# Fitting an antibody to a methyltransferase's DNA-binding domain

How do you bind a surface where acids and bases sit side by side? That was the problem on our target, a methylated-DNA-[protein]-cysteine S-methyltransferase DNA binding domain-containing protein from Pseudomonadota. Its site combined charged helices with largely polar loops, and covering such groups means replacing the bonds they make with water.

The target sequence: MTTEEWHIRAERMITDCIGQGRCITYADLAEAACIPAPHRIHQLTIWLEDLMERDHGLGQPLRAAVVVSRTSGIPARGFFEKLDALGPEDDADPATRHQRLLAQLIPG

The starting antibody Fv: VH: QITLKESGPTLVKPTQTLTLTCTVSGFSLTSDLVNWIRQPPGKALEWLGVIQLGGNTKYNAAFMSRLTITKDNSKNQVVLTMNNMDPVDTATYYCARDNPYNGALSFDYWGQGTLVTVSS VL: DIQMTQSPSSLSASVGDRVTITCKASQDIREELAWYQQKPGKAPKLLIYDASTRATGVPDRFSGSGYGTDFTFTISSLQPEDIATYFCQQIRSTPVTFGQGTKLEIK

Predicted starting complex, target first:
Amino acid sequence: MTTEEWHIRAERMITDCIGQGRCITYADLAEAACIPAPHRIHQLTIWLEDLMERDHGLGQPLRAAVVVSRTSGIPARGFFEKLDALGPEDDADPATRHQRLLAQLIPG
Amino acid sequence: QITLKESGPTLVKPTQTLTLTCTVSGFSLTSDLVNWIRQPPGKALEWLGVIQLGGNTKYNAAFMSRLTITKDNSKNQVVLTMNNMDPVDTATYYCARDNPYNGALSFDYWGQGTLVTVSS
Amino acid sequence: DIQMTQSPSSLSASVGDRVTITCKASQDIREELAWYQQKPGKAPKLLIYDASTRATGVPDRFSGSGYGTDFTFTISSLQPEDIATYFCQQIRSTPVTFGQGTKLEIK
């Protein structure tokens, strides 16, 4: 198996989005990272959950929060399920929880 | 259990305004989106529009001039209003939940639908 | 708007047969395609999204593949309860658009 170079490209793209103060959709990130077919979005979501575990374990803001659903503008349901598994409950609605997470990544 | 149910009139006269209400259960309108889709008899589905979490709407341009979608999060209701109905608007109208698992604008749960007939 | 063209428009097959339905997009939609089943008088049921991901509770015999403009939906071993119309949907851009459907009959 070749190096998973798409992980590197995805992480760079996320870093660029944070630096620009913007979010990116799952499909656009998958394309930009050149994730190989099939199951591109599924592969991305698995990797994003691993990224959440890594960031959480290091006490860092969750970089995966910049990856959002095109329609809702917030992360997909799996993100919030993973978020709940990692940390203390936050009873706010998903949009409010998301804004709090983005504030840790994108000052302002 | 996730459910969606459309309610409103089943017969409308040409030029009248259609108002349909989608009542949802098993999920919150503060976390998930509801779309309106219709199906004319024997024809393909047509997406009408969606109301987003913050209240902004996206409409199919073909219907945009006649179409309003609103919601009340506390009542679990999403309302479709369509002006100036015409016999070609005869269709089964559905509300459907936007797939929250990475399939934006695919629809994982649908209401049973309501047939709206437009005739004199 | 992106047009979705399905083939065939109708199809008869026997229980146990492998069934294949195709869908072609008028422009590149990447993997942003869903498949639905609609039984007479019922609302559509989502089977597959992102071209190949089965929705929750959907049996293994239903699968999808494709990328770009050409997509395939397969029922690996047709069952009596699979009588329905099947249609695709692109989710790449609004307005999201649907194929005309393939009516599947047993026999």

Every structure and outcome here came from prediction, not measurement. Numbering runs sequentially along each chain. Binder residues carry VH or VL, and all others belong to the target. Each variant was compared with the current lead, initially the starting antibody, and a change was kept only where I say so.

## VL R30->N

Here's what VL R30->N did to this binder: it sharply lowered predicted affinity. In CDR-L1, the arginine had rested against A27 and formed salt bridges with the helical acids D28 and E31. With asparagine, the complex could not be modelled reliably. A short, neutral amide was presumably a poor partner for those acids.

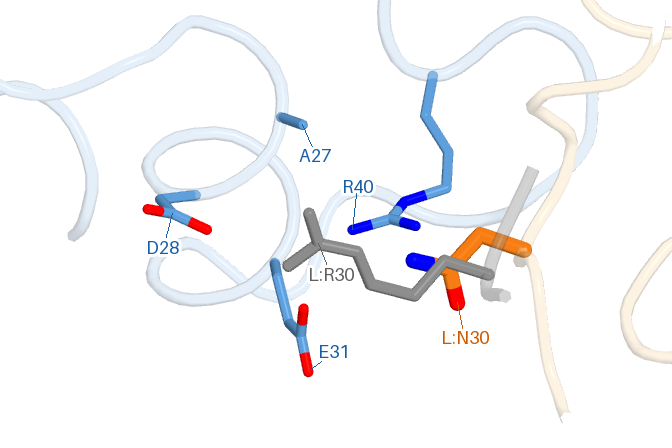
VL R30->N near A27, D28, E31 and R40, with the old side chain gray, the new one orange and target residues blue. The close-ups each come from a single predicted structure, whose polar contacts are dashed; the text follows the consensus of the predictions, so the two can differ.

## VH N102->S

After VH N102->S, the antibody was predicted to bind about as before. This CDR-H3 asparagine had leaned on I41, whereas serine only grazed A76. Apparently, that packing contributed little.

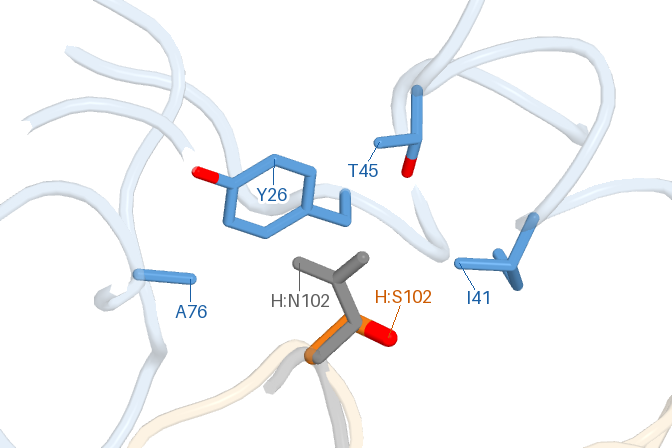
VH N102->S with target Y26, I41, T45 and A76.

## VL R30->K

VL R30->K versus the current lead: much weaker predicted binding. Lysine kept the positive charge, yet gave no dependable binding arrangement. So charge alone seemed insufficient. Arginine's longer reach and broad, flat tip may have helped it span D28 and E31.

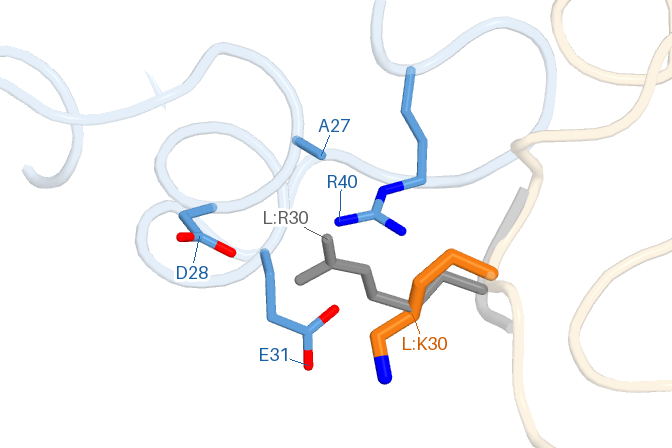
VL R30->K with target A27, D28, E31 and R40.

## VH Y101->E

The change VH Y101->E lowered predicted affinity. In CDR-H3, tyrosine had lain against R77 and E81 and hydrogen-bonded to the latter. Glutamate made a salt bridge to R77 instead. Notice the trade: an ion pair apparently could not replace a ring that engaged both helical residues.

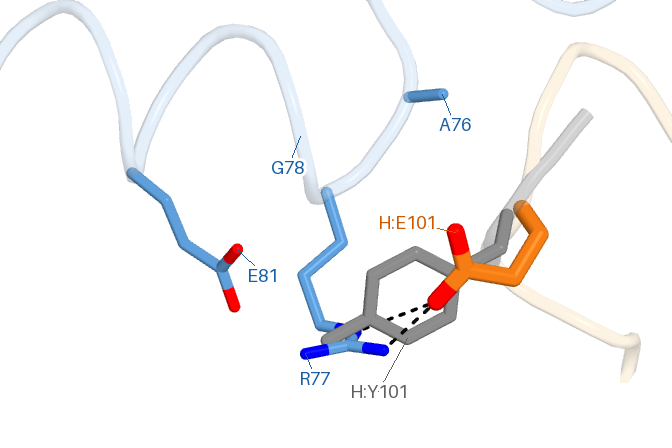
VH Y101->E with target A76, R77, G78 and E81.

## VH R97->Y

After VH R97->Y, the antibody was expected to bind far more loosely. You might have guessed otherwise, since this CDR-H3 arginine had sat near another positive charge, R77. But tyrosine left the binder's placement uncertain, and the contacts did not explain why.

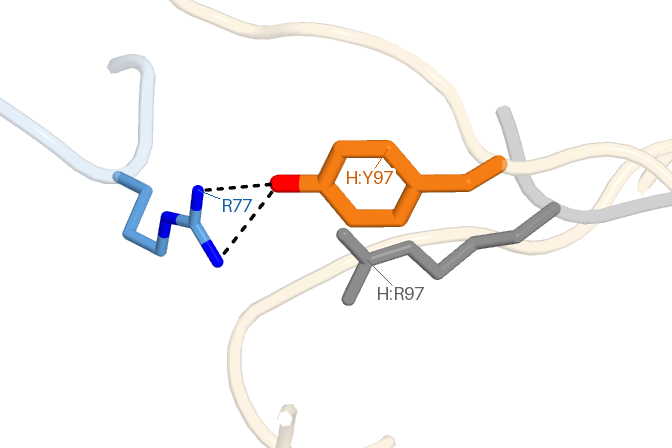
VH R97->Y with target R77.

## VH L33->N

Against the current lead, VH L33->N was predicted to be much weaker. The CDR-H1 leucine had covered loop residues T71 and S72, and no convincing complex emerged with asparagine. The two side chains are similar in size, which suggested that nonpolar character mattered here.

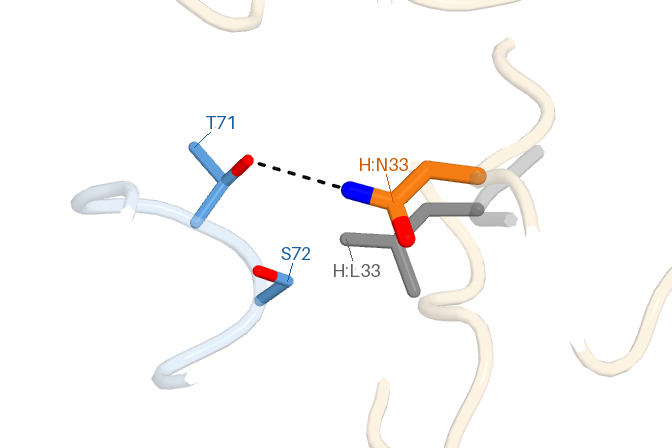
VH L33->N with target T71 and S72.

## VH L53->S

Here's what VH L53->S did: it cut modelled affinity steeply. Leucine in CDR-H2 had nestled against I74, while the serine variant could not be placed with confidence. A small hydroxyl group probably offered too little to that greasy side chain.

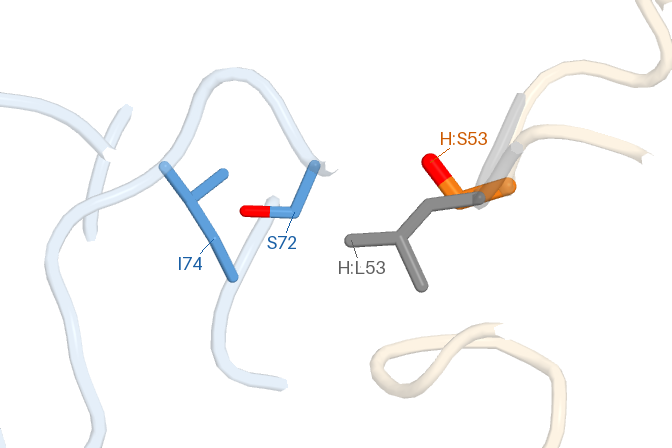
VH L53->S, overlaid on the earlier design's pose, with target S72 and I74.

## VH L53->F

After VH L53->F, the antibody was predicted to bind tighter, and this variant became the current lead. Phenylalanine kept the I74 contact and also reached S72. Taken with the serine result, this suggested that the position rewarded hydrophobic surface.

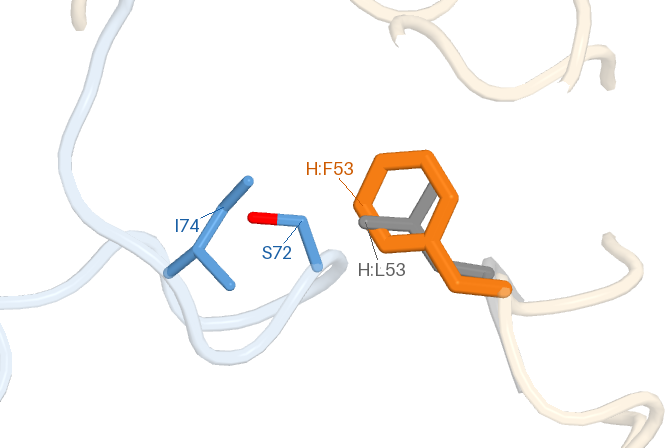
VH L53->F with target S72 and I74.

## VH R97->L

VH R97->L versus the current lead: far weaker in the prediction. Like tyrosine, leucine removed the positive charge near R77 and yielded no trustworthy complex. Perhaps arginine supported the shape of CDR-H3, though its target contacts could not tell us.

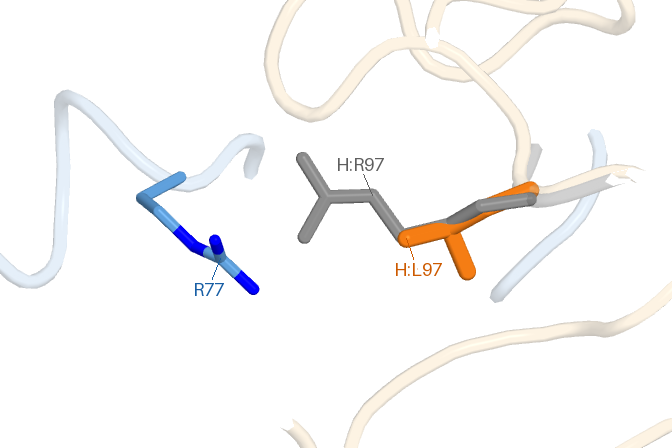
VH R97->L, overlaid on the earlier design's pose, with target R77.

## VL S52->D

The change VL S52->D raised predicted affinity and was carried forward. Serine in CDR-L2 had hydrogen-bonded to H39. Aspartate did so too, while also bonding to that residue's backbone and packing against it. A branched carboxylate plausibly held this loop better than a lone hydroxyl.

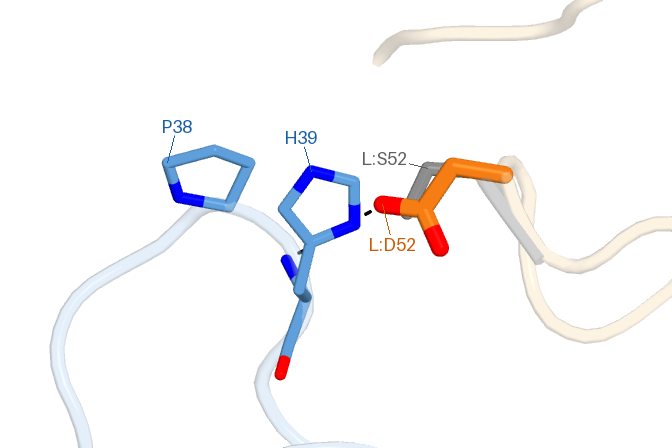
VL S52->D with target P38 and H39.

## VH N102->G

After VH N102->G, expected binding stayed about the same. Glycine gave up the I41 contact and merely brushed A76. As with serine, the asparagine side chain looked dispensable.

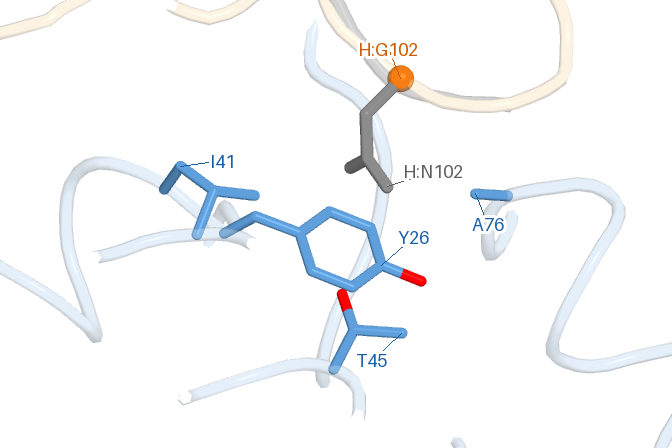
VH N102->G with target Y26, I41, T45 and A76.

## VH L105->F

VH L105->F versus the current lead: roughly equivalent predicted binding. The CDR-H3 leucine had only skimmed R70 and T71. Phenylalanine pressed against both, and its backbone hydrogen-bonded to T71. VH D98 also gained a bond to T71, while VH V50 lost its contact there. A busier interface, then, was not necessarily a better one.

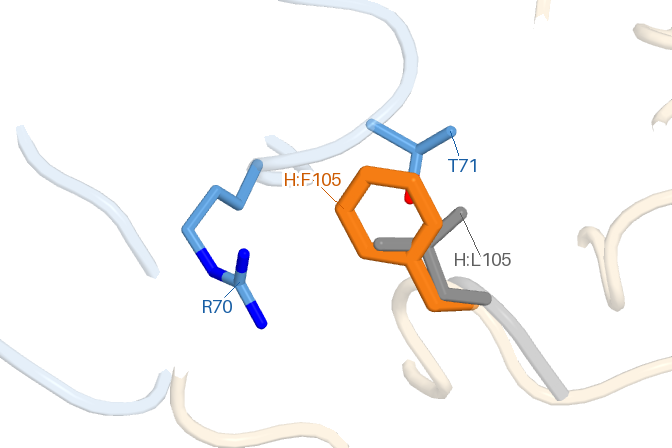
VH L105->F with target R70 and T71.

## VL I91->G

Here's what VL I91->G did to this lead: it lowered computed affinity. The CDR-L3 backbone lost a hydrogen bond to R70, which glycine scarcely reached. Farther away, R40 lost its salt bridge with VL E31 and its hydrogen bond with framework residue VL Y67, suggesting that VL had shifted.

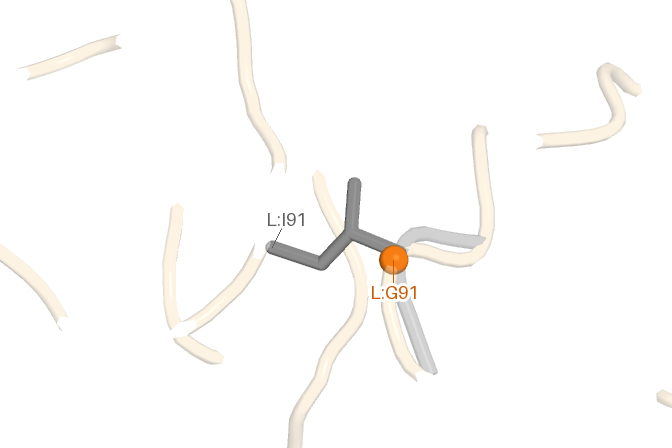
VL I91->G, with no target residue near enough to draw.

## VL D52->A

After VL D52->A, the antibody was predicted to bind more loosely. Alanine hardly met H39, the aspartate's hydrogen bonds were gone, and VL E32 came away from A27. This supported the idea that H39 needed a polar partner.

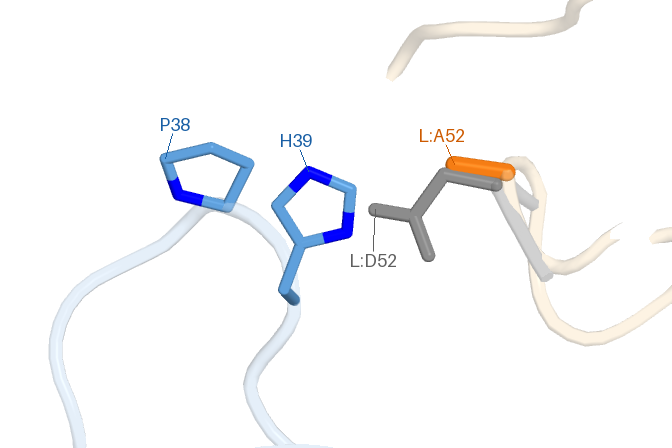
VL D52->A with target P38 and H39.

## VL R30->H

Compared with the current lead, VL R30->H was modelled as weaker. Histidine touched and hydrogen-bonded to E31, but lacked arginine's salt bridges and A27 contact. VL I91 also lost its bond to R70, and VL R92 came near that like charge. None of the replacements tried seemed able to serve both acids as arginine had.

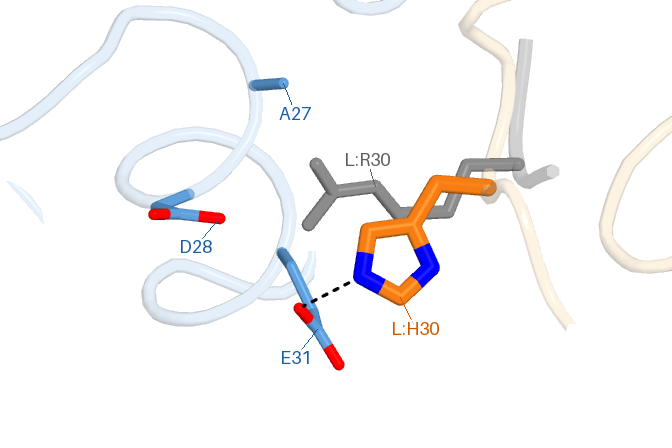
VL R30->H with target A27, D28 and E31.

## VH N102->G/G103->T/L105->F

Together, VH N102->G/G103->T/L105->F raised predicted affinity, and all three entered the lead. VH G103 had made no lasting target contact. Threonine there packed against Y26 and I41, while its backbone bonded to S69 and to the backbone of R70. VH G102 let go of I41, and VH F105 engaged T71 through packing and a backbone bond.

Around them, VH F53 reached A95, VH A104 met R70, and VH D98 bonded to T71. It is tempting to credit threonine, since the other changes had each been neutral. But it was never tried alone and may have needed its neighbours.

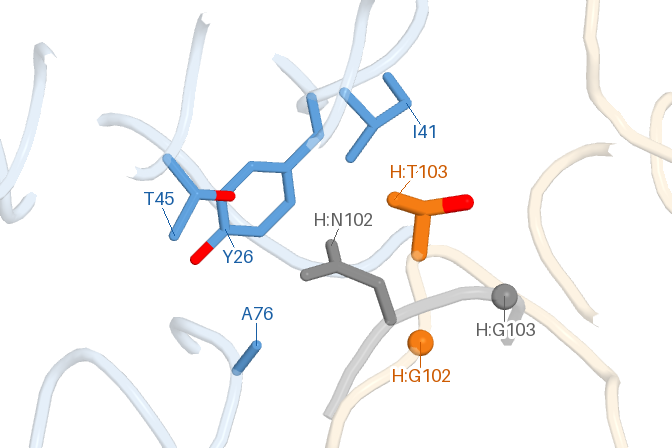
VH N102->G/G103->T with target Y26, I41, T45 and A76.

## VL E32->F

After VL E32->F, the antibody was expected to bind much more loosely. Phenylalanine preserved this CDR-L1 position's contact with A27 but gave up the salt bridge to R70. VL R30 also left A27, and VL E31 lost its pairing with R40. The ring probably both deprived R70 of a countercharge and disturbed the binder's loop.

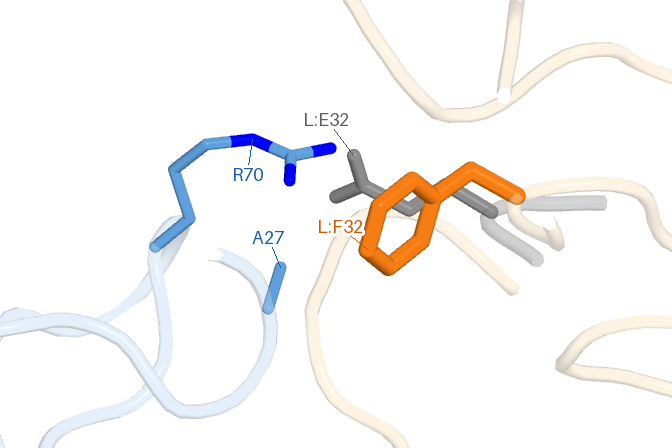
VL E32->F with target A27 and R70.

## VL I91->G

VL I91->G versus the current lead, now with its altered CDR-H3: stronger predicted binding, so the change was kept. Glycine again gave up the backbone bond to R70. This time, however, the backbones of VH G102 and VH A104 gained bonds to S69 and T71 respectively, and VL E31 packed against R40.

There were costs: VH T103 left I41, VH A104 left R70, and VL R30 lost its salt bridge to E31. My inference is that removing the isoleucine let the altered CDR-H3 settle, a benefit the earlier loop could not take up.

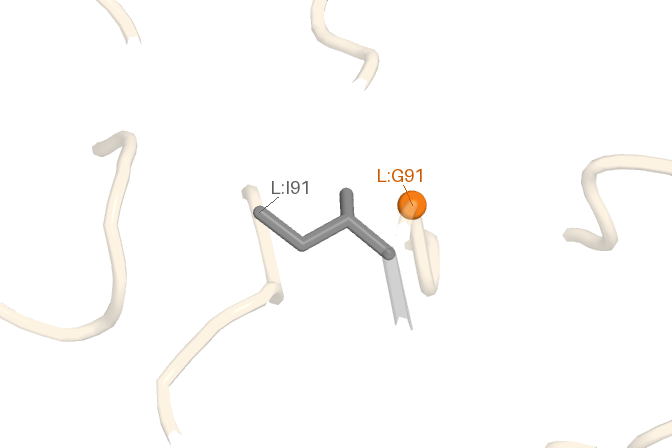
VL I91->G in close-up, with no target residue within drawing range.

## What this target wanted

That variant was the best overall, with far stronger predicted binding than the start. It carried VH L53->F/N102->G/G103->T/L105->F and VL S52->D/I91->G.

Its sequence: VH: QITLKESGPTLVKPTQTLTLTCTVSGFSLTSDLVNWIRQPPGKALEWLGVIQFGGNTKYNAAFMSRLTITKDNSKNQVVLTMNNMDPVDTATYYCARDNPYGTAFSFDYWGQGTLVTVSS VL: DIQMTQSPSSLSASVGDRVTITCKASQDIREELAWYQQKPGKAPKLLIYDADTRATGVPDRFSGSGYGTDFTFTISSLQPEDIATYFCQQGRSTPVTFGQGTKLEIK

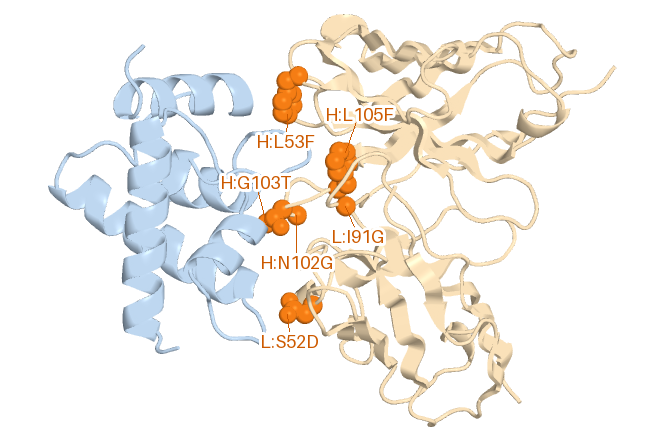
The whole final complex, with the target pale blue, the binder pale orange and side chains that differ from the start as orange spheres.

So what should you take away? Along the target's S69 to I74 loop, the predictions favored hydrophobic cover, with leucine at VH 33 and phenylalanine at VH 53, alongside backbone hydrogen bonds from CDR-H3. There, VH G102, VH T103 and VH F105 were favored as a set, and VL G91 only in their company.

Around that loop, they favored specific partners: arginine at VL 30 by D28 and E31, glutamate at VL 32 for R70, aspartate at VL 52 for H39, and tyrosine at VH 101 across R77 and E81.

They argued against small polar residues at VH 33 and VH 53, against treating lysine as arginine's equal at VL 30, and against trading the acids at VL 32 and VL 52 for nonpolar groups. They also favored keeping VH R97, however awkward its charge looked beside R77.